Mutating a Minibinder Against Lactoylglutathione Lyase

The binder covers a stretch of β-sheet on lactoylglutathione lyase, where aromatic and aliphatic side chains lie among polar ones, along with a tryptophan-bearing loop and part of a helix.

Target sequence: MSETQGYVFNHTMLRIKDPEASNKFYQDVLGMSLVRKLDFEEWKFSLYFLAYLEEGEKVPSEEKANAAYTFGRQSVLELTHNWGTEKEDGAVYHDGNSDPRGFGHICVSVPDIKKACERFEKLGVEFQKKLGEGGMKNIAFIKDPDNYWIEIVQKDLM

Starting 92-residue binder: GEEIVKLDEKRRTLEIELNEDTTVELYPDRKDPNTWNGDIYVDYLGDIYGASRVFKFSKEEVEELIELAEKGEFEKARKRARELIQEKLEKR

Modelled complex:
């Protein structure tokens, strides 16, 4: 038996400057759902947990069940907001794609990348790389409000 | 660990229990030798939640805390850390 049986890649965390902008992007543009939110007023930070829900998937409302759900499933995005960063001018966080380089991007797989990218263009989403550009013609990169890169792929074109 | 202050000299970290549910972890900034970063960890209903780099401390502030910890004056270190954090929160 594998010693890692039952392990789950639960989440990735991104620090965000402005939760209004980021939640609109991930919820309205990318269609994710908020599954858990915590405000720690004493320490002035908030956490937002987002995920894609399958049809009919239910998010428990009771606190302990919600925590078990949130940390038990795959593919959760955590957004961390230190209160006050939304009032700062310019970029607050390094996106990892300039020197010194580090974190690169997250990836969202879509069923129809051509339609997805056409929709992103209509919504005014900023692209790091448009579909069909460069040597990797079947992928795109879009940027969220903090300039984090999000790779867009279609699994059957890879 | 029941100690309210934990100094790890190898990792160059200082952990301080701010209250029953909250710990701050202090560690040196990689780029600025006069700055330490503070991460906050909160035990909320049995789960740990945290945020990194919530606070910045001067080298002098952390050296004071480390000196208290080395003398075994853990409650004084905790009270001083809470005071420093409250000041930083009030400036936001």
């Amino acid at each position: 038996m594998s010693e890692t049986q039952g392990y789950v890649f639960n989440h990735t965390m991104l620090r965000i400057k402005d939760p209004e902008a980021s939640n609109k992007f991930y919820q309205d543009v990318l269609g994710m759902s908020l599954v858990r939110k915590l405000d720690f007023e004493e320490w002035k930070f908030s956490l937002y947990f987002l995920a894609y829900l399958e049809e009919g998937e239910k998010v428990p409302s009771e606190e302990k069940a919600n925590a078990a759900y949130t940390f038990g499933r795959q593919s959760v995005l955590e957004l961390t907001h230190n209160w006050g960063t939304e009032k700062e001018d310019g970029a607050v966080y390094h996106d990892g794609n300039s020197d010194p380089r580090g974190f690169g991007h997250i990836c969202v797989s879509v069923p129809d990348i051509k339609k997805a990218c056409e929709r992103f263009e209509k919504l005014g989403v900023e692209f790091q790389k448009k579909l069909g550009e460069g040597g990797m013609k079947n992928i795109a990169f879009i940027k969220d409000p903090d300039n984090y890169w999000i790779e867009i792929v279609q699994k059957d074109l890879m | 660990g029941e100690e309210i202050v934990k100094l790890d000299e190898k990792r160059r970290t200082l952990e301080i229990e701010l209250n029953e549910d909250t710990t701050v972890e202090l560690y040196p900034d990689r780029k600025d030798p006069n700055t330490w970063n503070g991460d906050i960890y909160v035990d909320y209903l049995g789960d740990i939640y945290g945020a990194s780099r919530v606070f910045k401390f001067s080298k002098e502030e952390v050296e004071e805390l480390i000196e208290l910890a080395e003398k075994g004056e853990f409650e004084k270190a905790r009270k001083r850390a809470r005071e420093l954090i409250q000041e930083k929160l009030e400036k936001r």

All structures and outcomes here are computed, and none was measured in a laboratory. Each variant is built on the template, the best design so far. Target residues are labelled as such; all others belong to the binder.

1. Problem: Loop residue Leu45 rests against target Glu63, and Arg53 in strand 6 grazes target Asn82. What does Leu45→Ala/Arg53→Lys do? Solution: The pair is predicted to be tolerated, and the template stays. Ala45 scarcely reaches target Glu63, while Lys53 makes a backbone hydrogen bond with target Asn82. The leucine's contact may matter little.

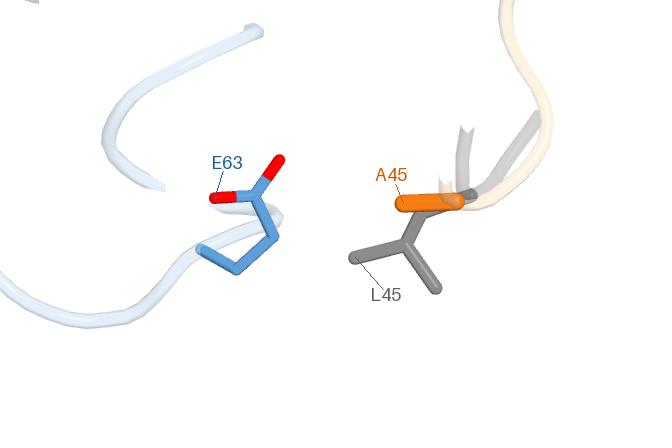
Leu45→Ala beside target Glu63, with the old side chain gray, the new one orange and target residues blue. These views use one predicted model apiece and draw its polar contacts as dashes; a bond that most other predictions lack is treated as absent in the text.

2. Problem: Ile85 in helix 2 lies against target Trp43. How does Ile85→Val fare? Solution: Predicted binding is essentially unchanged, so the template stays. Valine still meets the tryptophan, suggesting that the missing carbon is dispensable.

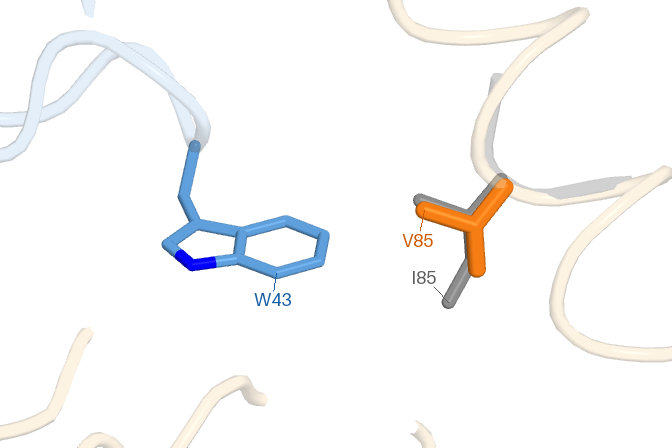
Ile85→Val beside target Trp43.

3. Problem: Asp47 in strand 5 brushes target Ala67. What follows from Asp47→Ile? Solution: The variant is predicted to bind better and becomes the template. Ile47 also only brushes the alanine, so contacts do not explain the gain; removing a charge near a nonpolar surface may help.

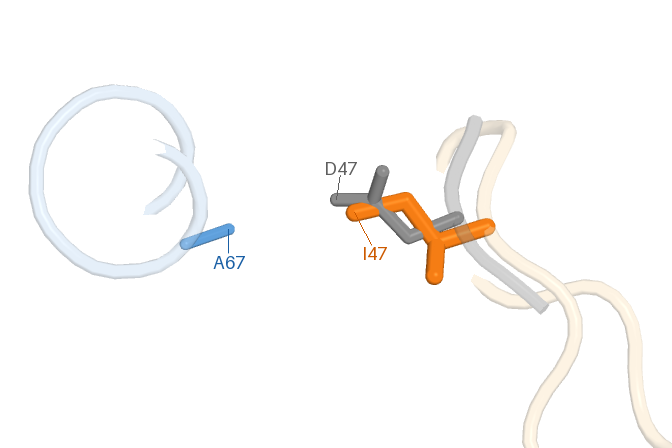
Asp47→Ile near target Ala67.

4. Problem: In helix 2, Ile85 and Leu89 both meet target Trp43, and Leu89 also meets target Lys44. What about Ile85→Lys/Leu89→Ile? Solution: This is computed to be unfavorable. Lys85 still touches the tryptophan, but Ile89 keeps only target Lys44. Either lost packing or charge beside the ring could be responsible.

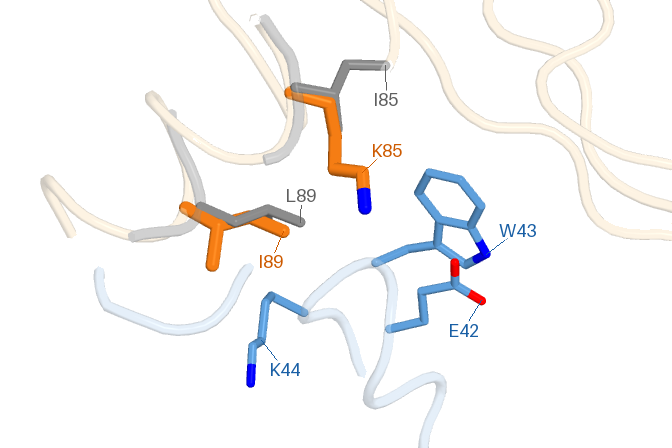
Ile85→Lys/Leu89→Ile with target Glu42, Trp43 and Lys44.

5. Problem: Phe55 in strand 6 grazes target Trp43, as loop residue Arg92 does target Trp83. How does Phe55→Tyr/Arg92→Leu compare? Solution: It is about level by the score and is not kept. Tyr55 hydrogen-bonds to the backbone of target Trp43, and Leu92 remains peripheral. The new bond may merely replace one to water.

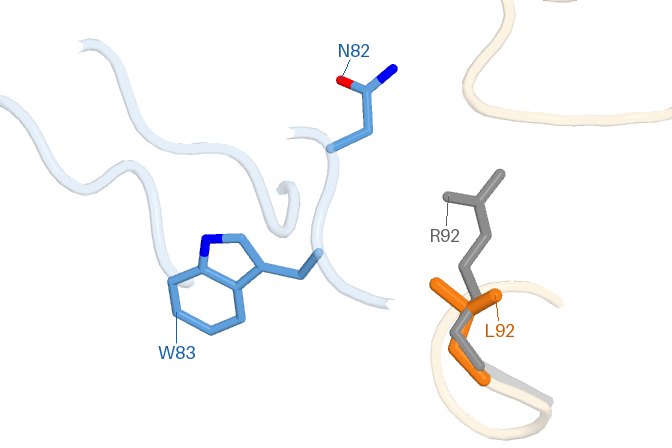
Arg92→Leu near target Asn82 and Trp83.

6. Problem: Tyr49 in strand 5 hydrogen-bonds to target Arg36 and nestles among target Leu38, Phe40, Leu47 and Phe71; Ile85 meets target Trp43. What does Tyr49→Leu/Ile85→Thr do? Solution: It is predicted to impair binding. Leu49 loses target Arg36 and Leu38, while the more polar Thr85 keeps its contact. These changes apparently outweigh new polar links to target Glu42 and Glu63.

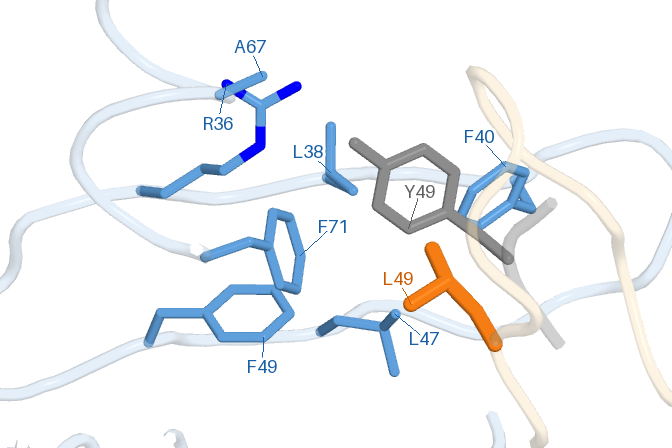
Tyr49→Leu among target Arg36, Leu38, Phe40, Leu47 and Phe71.

7. Problem: Tyr44 in strand 4 covers target Leu38 and Phe40, and loop residue Ala51 sits against target Phe45. What happens with Tyr44→Trp/Ala51→Lys? Solution: The variant is predicted to bind far worse. Both positions keep their partners, though Ile40 loses target Phe45 and Arg82 gains a salt bridge to target Glu42. Contacts hardly explain so large a drop; added bulk or charge might.

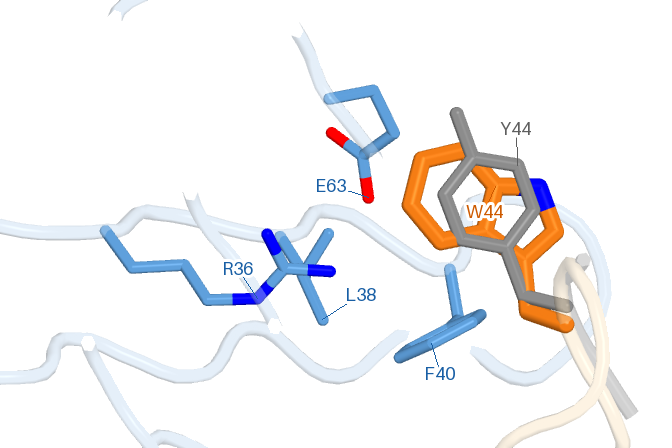
Tyr44→Trp with target Arg36, Leu38, Phe40 and Glu63.

8. Problem: Tyr49 joins target Arg36 to the hydrophobic patch, while Arg92 skims target Trp83. How does Tyr49→Arg/Arg92→Leu fare? Solution: It is inferior by the score. Arg49 retains only target Phe71, and Leu92 settles on target Lys44. Despite new hydrogen bonds elsewhere, thinner packing and a positive charge near target Arg36 are plausible costs.

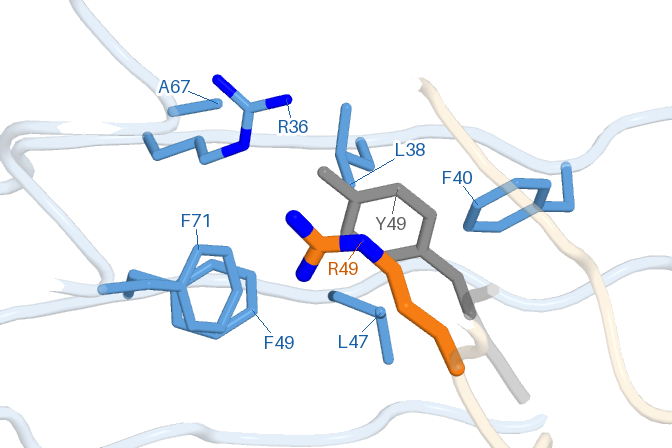
Tyr49→Arg among target Arg36, Leu38, Phe40, Leu47 and Phe71.

9. Problem: Thr22 in strand 3 both presses against and hydrogen-bonds to target Trp43; Ile47 brushes target Ala67. What about Thr22→Leu/Ile47→Val? Solution: The pair is predicted to be severely damaging. No reliable arrangement of the complex emerges, leaving its contacts unknown. Leucine lacks threonine's hydroxyl, a possible but unconfirmed cause.

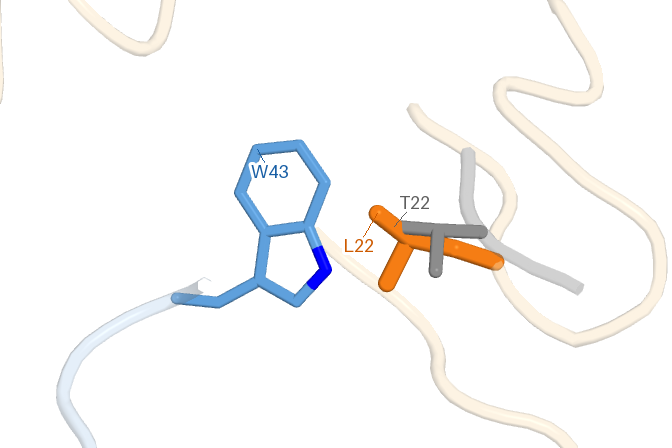
Thr22→Leu with target Trp43.

10. Problem: Val42 in strand 4 contacts target Phe40 and Phe45, and Leu89 contacts target Trp43 and Lys44. What does Val42→Lys/Leu89→Tyr do? Solution: This variant is predicted to bind worse. Tyr89 keeps its partners and hydrogen-bonds to the backbone of target Trp43, but Lys42 loses target Phe45. A charge probably suits this aromatic spot poorly.

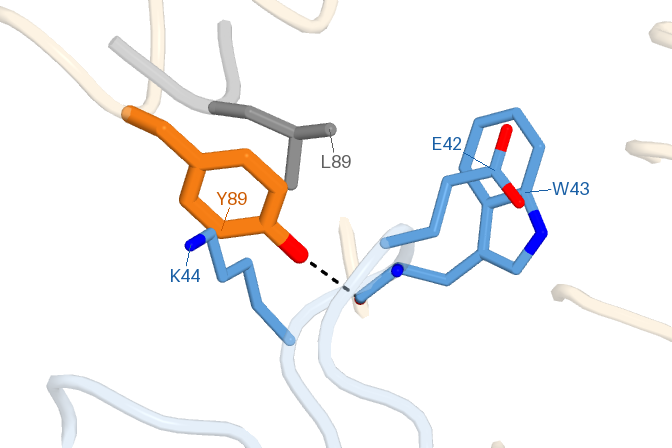
Leu89→Tyr beside target Glu42, Trp43 and Lys44.

11. Problem: Val54 in strand 6 lightly touches target Trp43 and Asn82; Arg82 in helix 2 has no consistent partner. How does Val54→Ile/Arg82→Tyr compare? Solution: It is computed to be favorable and becomes the template. Ile54 meets target Phe45 and Asn82, while Tyr82 lies against target Trp43 and hydrogen-bonds to target Glu42. Fuller coverage of the loop may explain the gain, though neither mutation is tested alone.

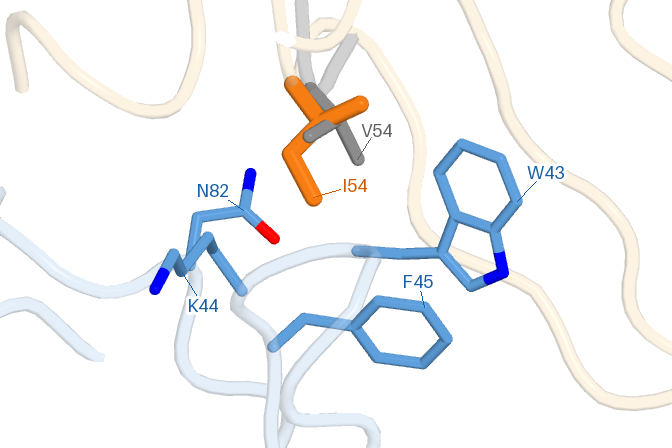
Val54→Ile with target Trp43, Lys44, Phe45 and Asn82.

12. Problem: Loop residues Leu45 and Ala51 rest on target Glu63 and Phe45, respectively. What follows from Leu45→Gly/Ala51→Pro? Solution: The computed effect is neutral, and the template stays. Gly45 makes no lasting contact, while Pro51 trades its packing for a backbone hydrogen bond to target Arg15. Gains and losses may cancel.

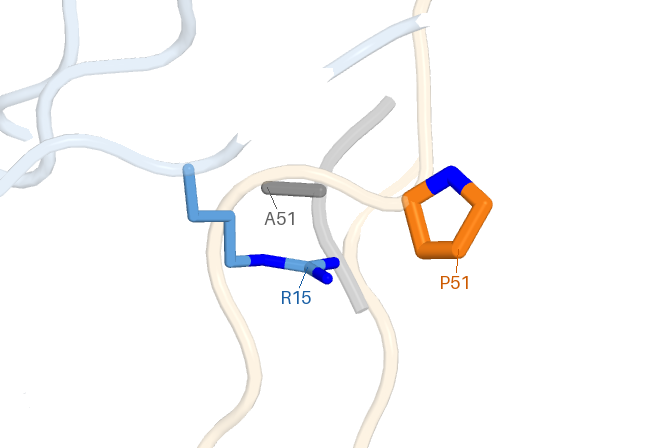
Ala51→Pro near target Arg15, with the old binder overlaid on the new pose.

13. Problem: Ala51 touches target Phe45, and its loop neighbor Ser52 hydrogen-bonds to target Arg15 and Asn82. What does Ala51→Pro/Ser52→Asn do? Solution: It is predicted to improve binding and becomes the template. Pro51 only skims target Met13 and Arg15. Asn52 hydrogen-bonds to target Glu78 and Thr80, makes a backbone bond with target Arg15, and fits against target Phe45, Leu47 and Thr80. Its amide, both donor and acceptor, seems suited here, although proline may help shape the loop.

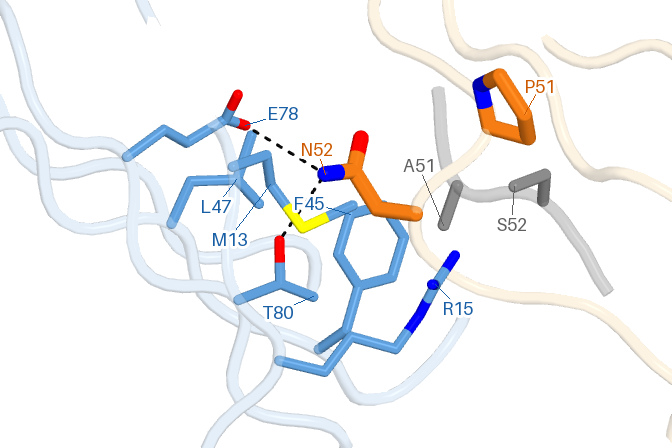
Ala51→Pro/Ser52→Asn with target Arg15, Phe45, Leu47, Glu78 and Thr80, the old binder overlaid on the new pose.

14. Problem: Tyr49 spans target Arg36, Leu38, Phe40, Leu47 and Phe71. How does Tyr49→Ser fare? Solution: It is computed to be highly unfavorable. Serine scarcely reaches target Phe40 and Leu47 and loses the rest. A hydroxyl apparently achieves little here without the ring's reach and surface.

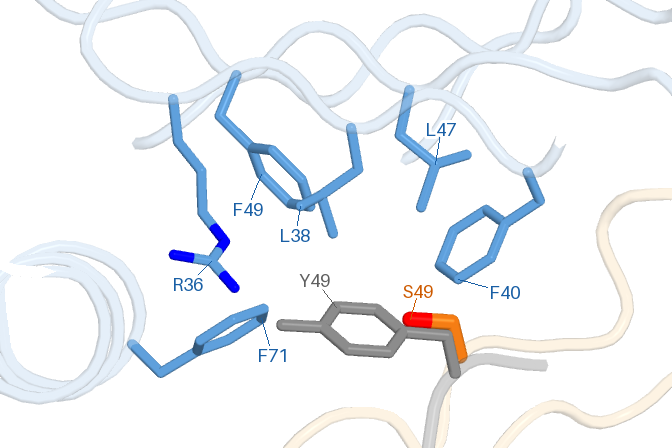
Tyr49→Ser among target Arg36, Leu38, Phe40, Leu47 and Phe71.

15. Problem: Arg53 now hydrogen-bonds to the backbone of target Trp43 and Lys44 and lies along target Phe45 and Asn82; Leu89 meets target Trp43 and Lys44. What about Arg53→Ala/Leu89→Lys? Solution: The variant is far inferior by the score. Ala53 keeps only target Phe45. Lys89 adds contact with target Glu42, which Asn19 loses. Losing arginine's bonds is a plausible cause, but the lysine may contribute.

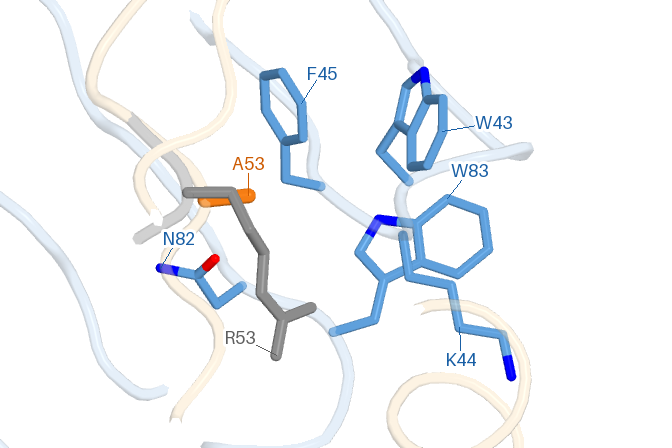
Arg53→Ala with target Trp43, Lys44, Phe45 and Asn82.

16. Problem: Tyr49 engages target Arg36 and the hydrophobic patch, while Tyr82 engages target Glu42 and Trp43. What does Tyr49→His/Tyr82→Gln do? Solution: It is predicted to impair binding. His49 preserves the packing without the hydrogen bond, and Gln82 has no stable partner. Either loss could matter.

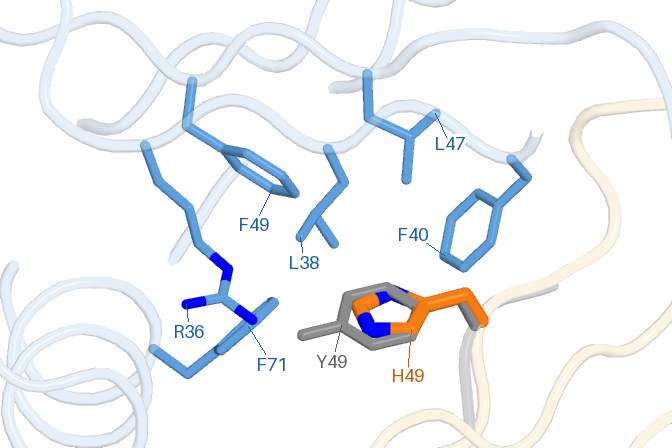
Tyr49→His among target Arg36, Leu38, Phe40, Leu47 and Phe71.

The best design is variant 13, which carries Asp47→Ile/Ala51→Pro/Ser52→Asn/Val54→Ile/Arg82→Tyr. It is predicted to bind far better than the starting binder, with a confidently modelled interface.

Final sequence: GEEIVKLDEKRRTLEIELNEDTTVELYPDRKDPNTWNGDIYVDYLGIIYGPNRIFKFSKEEVEELIELAEKGEFEKARKRAYELIQEKLEKR

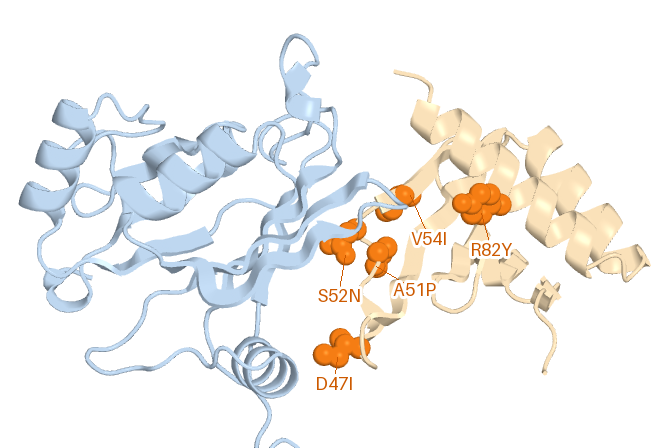
The final complex, with the target pale blue, the binder pale orange and side chains that differ from the start as orange spheres.

The predictions favor a binder that covers the hydrophobic patch around target Phe40 and surrounds target Trp43. On the patch, Tyr49 supplies both a ring and a hydroxyl that reaches target Arg36, supported by Val42 and Tyr44. Around the tryptophan, the favored design combines aliphatic side chains at 18, 40, 85 and 89 with hydrogen bonds from Thr22 and Arg53. Isoleucine is preferred to aspartate at 47. Two pairs are also predicted to be advantageous: Ile54 with Tyr82, which reaches target Glu42, and Pro51 with Asn52, which reaches target Glu78 and Thr80.

The predictions argue most clearly against replacing Tyr49. On the weaker evidence of paired mutations, they also disfavor lysine at 42, 51, 85 or 89, tryptophan at 44, and removing the hydrogen-bonding side chains at 22 or 53.